Minibinder mutations against a Rhodococcus SRPBCC domain-containing protein

The target is an SRPBCC domain-containing protein from Rhodococcus.

Target sequence (possibly one domain of the protein): MSDVLTQSITIATSPEEVWTLLTTLDAITGWYEEWDEIEHISSVESLKMDFTFRLKNHSKKQEVTCRVVEVDAPRRLSWNEYSDRGSGVRVSFVLAPDGAGSTVLTHSKRTIAAIDNY

Starting binder sequence: MLSKEELREMALEYMRLNDITLSERIINVIVNSLYEYLVVGGPEENASPEELEEIVADHVLFFGGPADSLSFSEDKFVRMLRGEIR

Folding the sequences together gives this model.
Amino acid sequence: MSDVLTQSITIATSPEEVWTLLTTLDAITGWYEEWDEIEHISSVESLKMDFTFRLKNHSKKQEVTCRVVEVDAPRRLSWNEYSDRGSGVRVSFVLAPDGAGSTVLTHSKRTIAAIDNY
Amino acid sequence: MLSKEELREMALEYMRLNDITLSERIINVIVNSLYEYLVVGGPEENASPEELEEIVADHVLFFGGPADSLSFSEDKFVRMLRGEIR
Repeated sequence: MSDVLTQSITIATSPEEVWTLLTTLDAITGWYEEWDEIEHISSVESLKMDFTFRLKNHSKKQEVTCRVVEVDAPRRLSWNEYSDRGSGVRVSFVLAPDGAGSTVLTHSKRTIAAIDNY
Repeated sequence: MLSKEELREMALEYMRLNDITLSERIINVIVNSLYEYLVVGGPEENASPEELEEIVADHVLFFGGPADSLSFSEDKFVRMLRGEIR
């Protein structure tokens, strides 16, 4: 329905190097600070469509399920991040070269309808 | 049938009881999300009062916390790219 938040930053390296870290899910809690634990739910070992994982914040006693809904390496990664009570957002990362060896990373969260969480 | 006004009152009551303050923008996101889930999605008729309260709490906490924050740390991400931290 509507965007919740959007941020753009410029990172002094290539989109491919940014993509490599961005898609290293075991490292996600190092830079994705709302969450302190990740749990893989999918048996699939690679980040691809429908790959599913869980993020947990132990101090707030919150957790969400994340399902990958867009992978266009090294440019676009999106997942739906949702509860089992109908709240959810689509989390997106878009990488664009700036023409000078840097990458502009645009990160956003947008509300989604509960039926679209899955 | 629940209206958006009724859902807003429920969300505001939860916020009051739990000492939560959120911007009008986020409250509107919460109300719209509750409406989409409960009214458009259909569980309203079968939700017990306790279940409805849990759903309201979930949307308040979700959009007042994880969804209200981009969570992305530029500083930490860049340091990880450079191998300065894990």

Every structure described here, and every gain, loss or lack of change in binding, is calculated rather than measured.

Trial 1 makes L81Q, which is predicted to impair binding. Leu81, in the binder's fourth helix, rests on Val18 and Leu21 of a target helix. Glutamine leaves both and lies against the target's Thr13. A polar amide is probably a poor cover for this hydrophobic patch. The starting design remains the parent sequence.

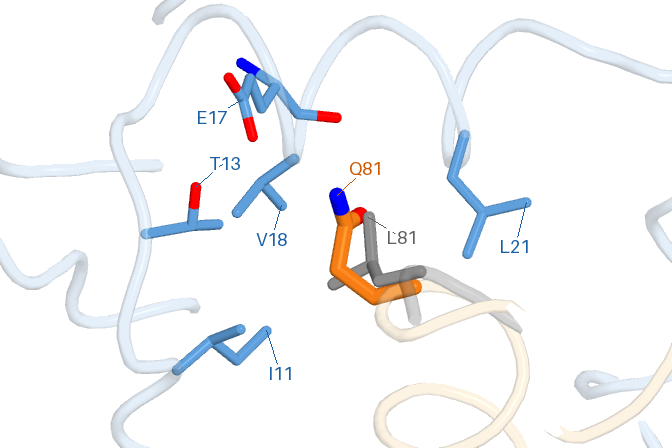
L81Q near target Thr13, Val18 and Leu21, with the old side chain in gray, the new one in orange and target residues in blue. The close-ups each come from a single predicted structure, whose polar contacts are dashed; the text counts only contacts that most of the models share.

In trial 2, F63M is predicted to be deleterious. Phe63, in the binder's third helix, sits against target Ser87 and Thr111, and methionine reaches the same residues. The contacts offer little explanation, though a flexible chain may fill this space less well than a flat, rigid ring.

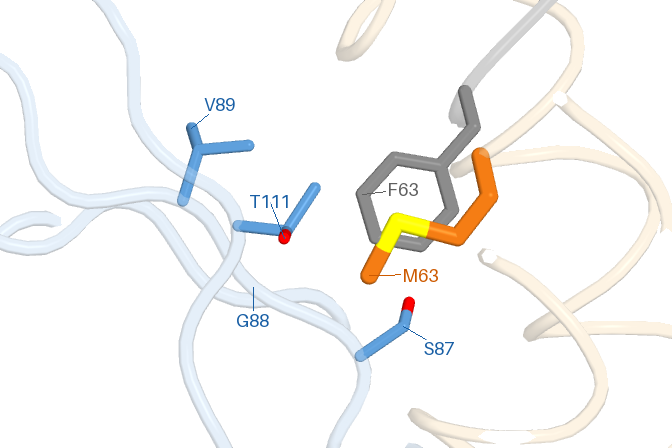
F63M beside target Ser87 and Thr111.

Trial 3 combines Y37E/E74N/F77M and is predicted to impair binding. In the binder's second helix, Tyr37 lies across target Arg85, Gly86 and Ala114, whereas glutamate offers only a hydrogen bond to target Ser87. In the fourth helix, Asn74 keeps little of Glu74's contact with target Ile9. Nearby, Met77 retains Phe77's target partners Ile11, Leu21 and Trp31 and adds Leu105, but loses Val18 and Leu22. The binder also shifts on the target. Removing two aromatic rings is a plausible cause, but the mutations cannot be judged separately.

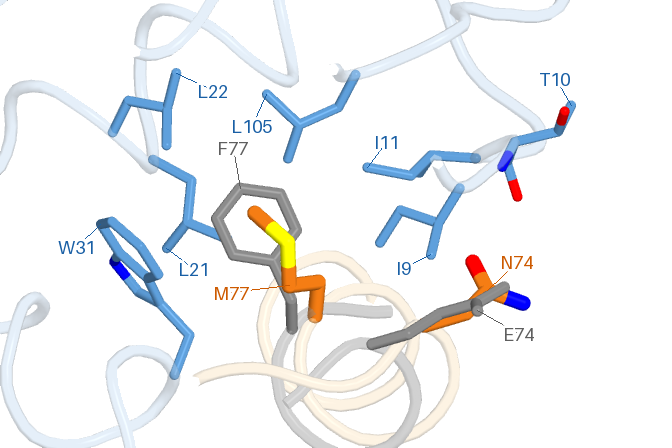
F77M and E74N among target Ile9, Ile11, Leu21, Leu22, Trp31 and Leu105.

F72L, in trial 4, is predicted to be neutral. From the loop between the binder's third and fourth helices, Phe72 nestles among target Ile9, Trp31, Phe93, Leu105 and His107. Leucine keeps all but Phe93, which suggests that this pocket needs hydrophobic bulk more than aromaticity. The parent sequence keeps phenylalanine.

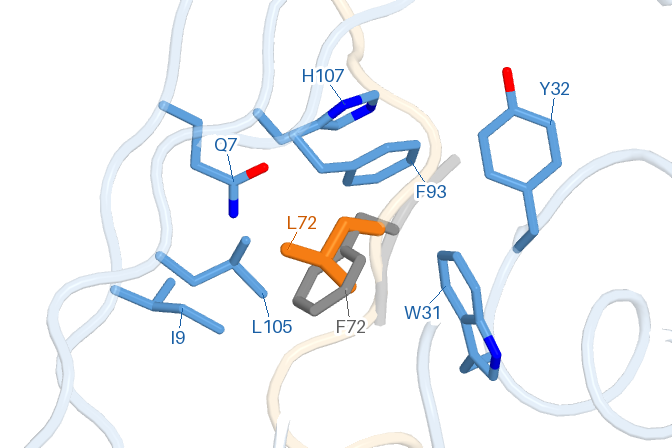
F72L with target Ile9, Trp31, Phe93, Leu105 and His107.

Trial 5 tests D68E, and the mutation is predicted to impair binding. Asp68, in the same binder loop, only grazes target Val4 and Leu5, and glutamate merely brushes Leu5. The contacts hardly account for the loss, although the longer side chain still holds a charge beside a nonpolar surface.

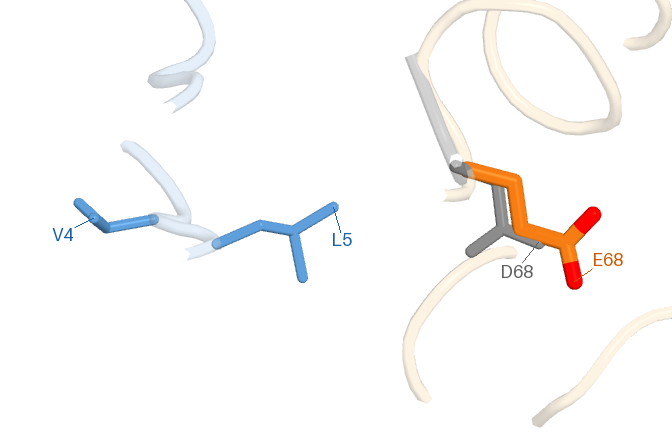
D68E next to target Val4 and Leu5.

In trial 6, D58H is predicted to be deleterious. Asp58, in the binder's third helix, hydrogen bonds to target Ser83 and Ser87 and lies against Arg85. Histidine preserves these interactions but removes a negative charge beside the arginine. Elsewhere, binder Leu61 loses its backbone hydrogen bond to target Gln62, and binder Pro66 comes away from target Trp35 and Gln62. Either the lost charge or a disturbance from the larger ring could be responsible.

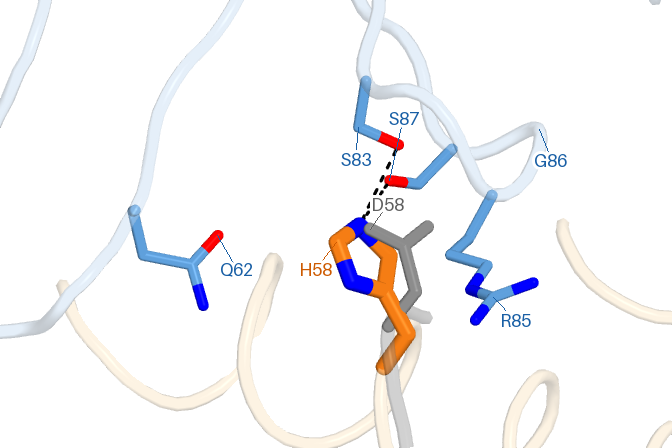
D58H with target Ser83, Arg85 and Ser87.

Trial 7 introduces R25H/A67L/L81F, a set predicted to impair binding. In the binder's second helix, Arg25 hydrogen bonds to the backbone of target Val4, while histidine bonds to that of Asp3. In the binder loop, neither Ala67 nor Leu67 makes much contact, and neighboring Pro66 loses target Trp35 and Gln62. Phe81 trades target Val18 and Leu21 for Thr13 and Glu17. Leaving the hydrophobic patch may hurt, as suspected for glutamine, but the other mutations could contribute.

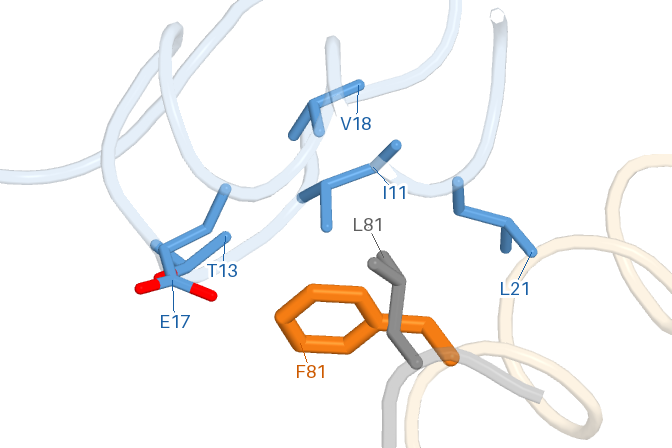
L81F among target Thr13, Glu17, Val18 and Leu21.

S33T/F62Y/R86E, in trial 8, is predicted to be deleterious. Binder positions 33, in the second helix, and 86, at the C-terminus, have little or no target contact before or after. In the third helix, Phe62 covers target Val64, Ser87, Gly88 and Val89. Tyrosine loses Ser87 and hydrogen bonds to target Glu81. Meanwhile, the hydrogen bonds from binder Asp58 to target Ser87 and from binder His59 to the target's Arg85 backbone disappear. The new polar contacts may not repay these losses.

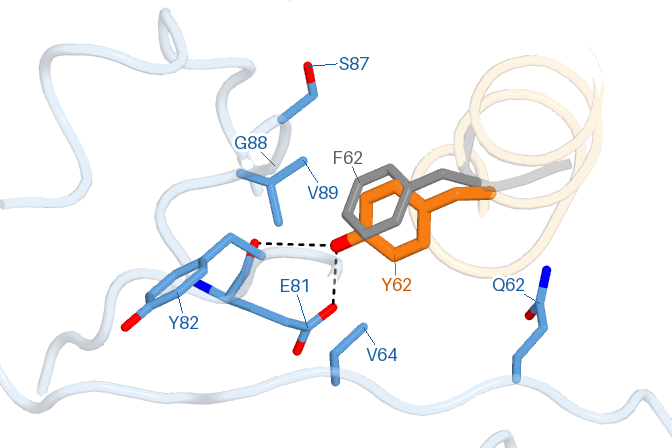
F62Y with target Val64, Glu81, Ser87, Gly88 and Val89.

Trial 9 makes N32M, which is predicted to impair binding. Asn32, in the binder's second helix, is just within reach of target Met1, and methionine finds no lasting partner. Binder His59 also loses contact with target Gly86, but such small changes leave the result largely unexplained.

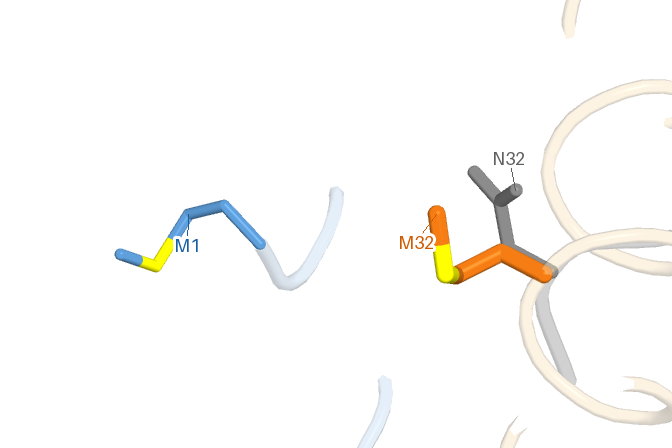
N32M near target Met1.

In trial 10, D68F is predicted to improve binding greatly. Where the loop's aspartate only skimmed the target, phenylalanine settles against its Asp3, Leu5, Val89 and Thr111. Elsewhere, binder Arg25 gains a salt bridge to target Asp3, binder Val29 and Pro66 meet target Asp3 and Lys60 respectively, and binder Leu81 loses target Val18. The ring probably buries a largely nonpolar patch that neither aspartate nor glutamate could use, while removing a negative charge near Asp3. The D68F design becomes the parent sequence.

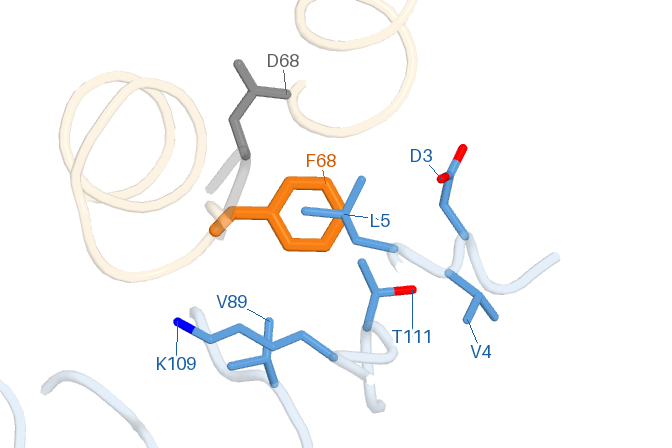
D68F with target Asp3, Leu5, Val89 and Thr111.

Trial 11 applies V29A/Y37H/L70M and is predicted to be strongly deleterious. In the binder's second helix, Ala29 still touches target Asp3, but His37 keeps only Ala114 of the tyrosine's target partners. In the loop, Met70 lies along target Leu5, Thr6, Gln7 and His107, as leucine did. Target Arg85 also loses its packing with binder Glu54 and its backbone hydrogen bond with binder His59. Loosening around Arg85 is a possible cause, though no mutation is isolated.

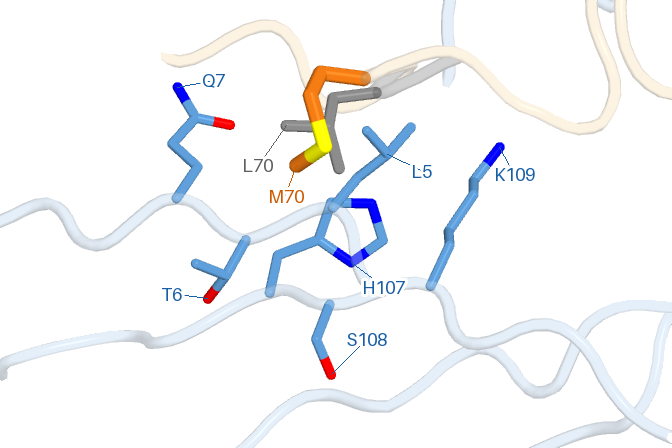
L70M along target Leu5, Thr6, Gln7 and His107.

For L61N, in trial 12, binding is predicted to be essentially unchanged. In the current parent sequence, Leu61 of the third helix has only a marginal contact with target Gln62. Asparagine hydrogen bonds to that residue through its backbone, as leucine did in the starting design, so the side chain appears to matter little. The mutation is not kept.

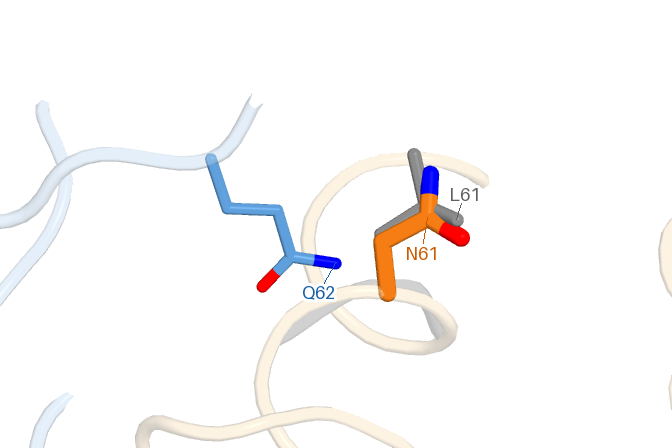
L61N beside target Gln62.

Trial 13 brings together R25G/Y37E/S71K, which is predicted to impair binding. Glycine removes binder Arg25's salt bridge to target Asp3 and its hydrogen bond to the Val4 backbone, and may also weaken the helix. Glu37 gives up the tyrosine's hold on target Arg85 and Gly86 and scarcely reaches Ala114. In the loop, Lys71 keeps serine's backbone pairing with target Glu33 and adds a backbone hydrogen bond to Glu34, but leaves Tyr32 and forms no salt bridge. The losses in the second helix may outweigh anything lysine adds.

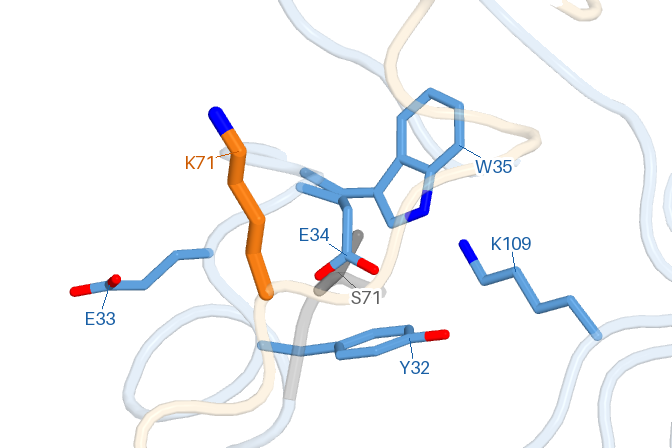
S71K with target Tyr32, Glu33 and Glu34.

E74R, in trial 14, is predicted to be neutral. Arginine, in the binder's fourth helix, lies on target Ile9 as glutamate did and adds a hydrogen bond to the target's Thr10 backbone. Since reversing the charge has little effect, the long aliphatic stem that both residues share may be what counts. Glu74 stays in the parent sequence.

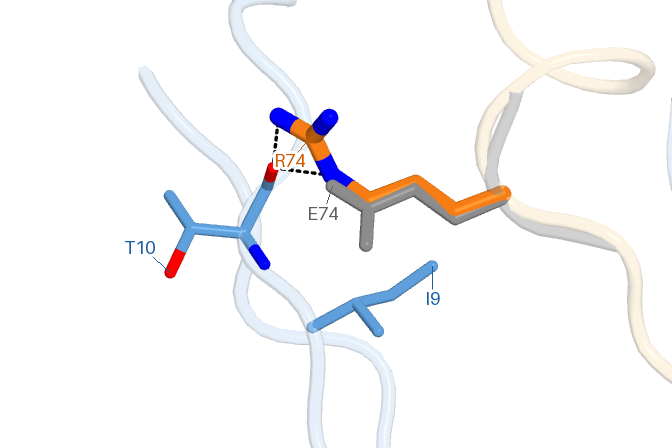
E74R next to target Ile9 and Thr10.

In trial 15, L61N/S71K/L81F is predicted to be deleterious. Binder Asn61 again makes its backbone hydrogen bond to target Gln62. Lys71 engages target Glu34 but loses serine's contact with Tyr32 and its backbone pairing with Glu33. Phe81 keeps target Leu21 and adds Thr13, while binder Phe77 loses target Leu22. Because L61N alone is predicted to be neutral, suspicion falls on the other two mutations, whose larger side chains may unsettle the loop and the fourth helix.

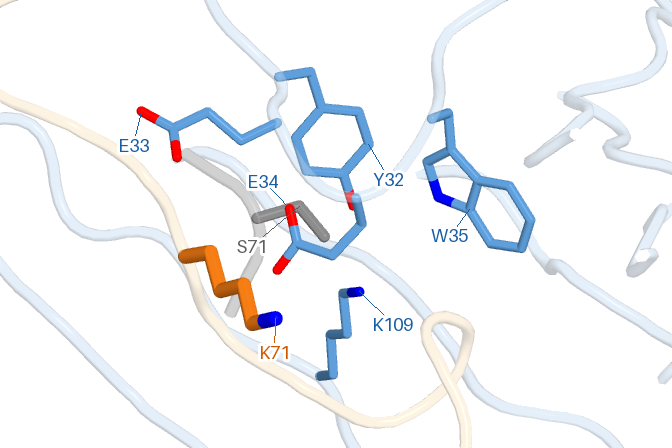
S71K near target Tyr32, Glu33 and Glu34.

Trial 16 tests L61N/A67S/S69Q, and the combination is predicted to improve binding. Binder Asn61 hydrogen bonds to target Gln62 as before. In the loop, Ser67 exchanges alanine's contact with target Trp35 for packing and a hydrogen bond with target Glu81. Both loop positions keep their backbone hydrogen bonds to target Lys109, and the Gln69 side chain adds no evident contact. Binder Ser71 gains a backbone hydrogen bond to target His107, and binder Phe72 reaches target Ile11. A small hydroxyl meeting a carboxylate is an appealing explanation, but A67S is not tested alone. All three mutations enter the parent sequence.

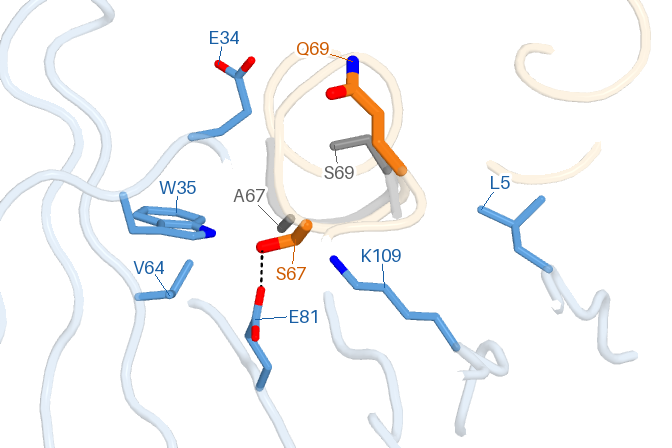
A67S and S69Q with target Trp35, Glu81 and Lys109.

The best design overall carries L61N/A67S/D68F/S69Q. It is predicted to bind far better than the starting design, and its interface is modelled with confidence.

Final binder sequence: MLSKEELREMALEYMRLNDITLSERIINVIVNSLYEYLVVGGPEENASPEELEEIVADHVNFFGGPSFQLSFSEDKFVRMLRGEIR

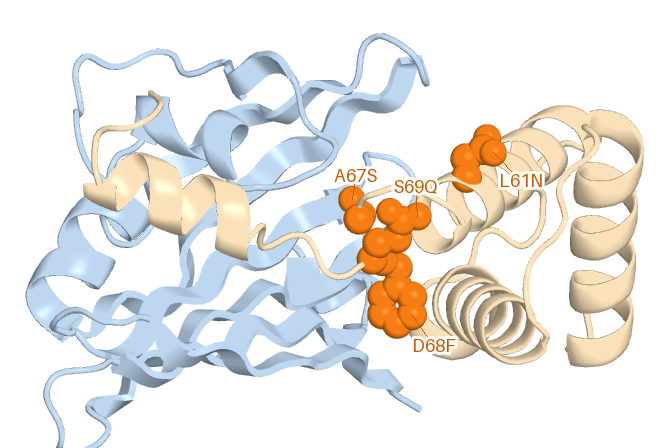
The final complex, with the target in pale blue, the binder in pale orange and side chains that differ from the start as orange spheres.

The predictions favor a binder whose loop lays hydrophobic side chains on the target's strands while its backbone hydrogen bonds to target Trp31, Glu33, His107 and Lys109. The clearest preference is for phenylalanine over an acidic residue at binder position 68, covering target Leu5, Val89 and Thr111. Binder position 72 accepts phenylalanine or leucine. The best design also has Leu70 and small serines at 67 and 71, although the evidence for these comes from combined mutations.

In the binder's helices, the predictions favor Phe63 over methionine, Asp58 over histidine beside target Ser83, Arg85 and Ser87, and Leu81 over glutamine against target Leu21. Binder Phe77 and Met80 cover target Leu21 and Trp31, Phe62 covers target Val64 and Val89, Tyr37, Glu54 and His59 surround target Arg85, and Arg25 pairs with target Asp3. These look worth preserving, though none is tested alone. Binder positions 61 and 74 tolerate some variation. The predictions argue against polar residues on the nonpolar patches, and against trading established packing for an extra hydrogen bond.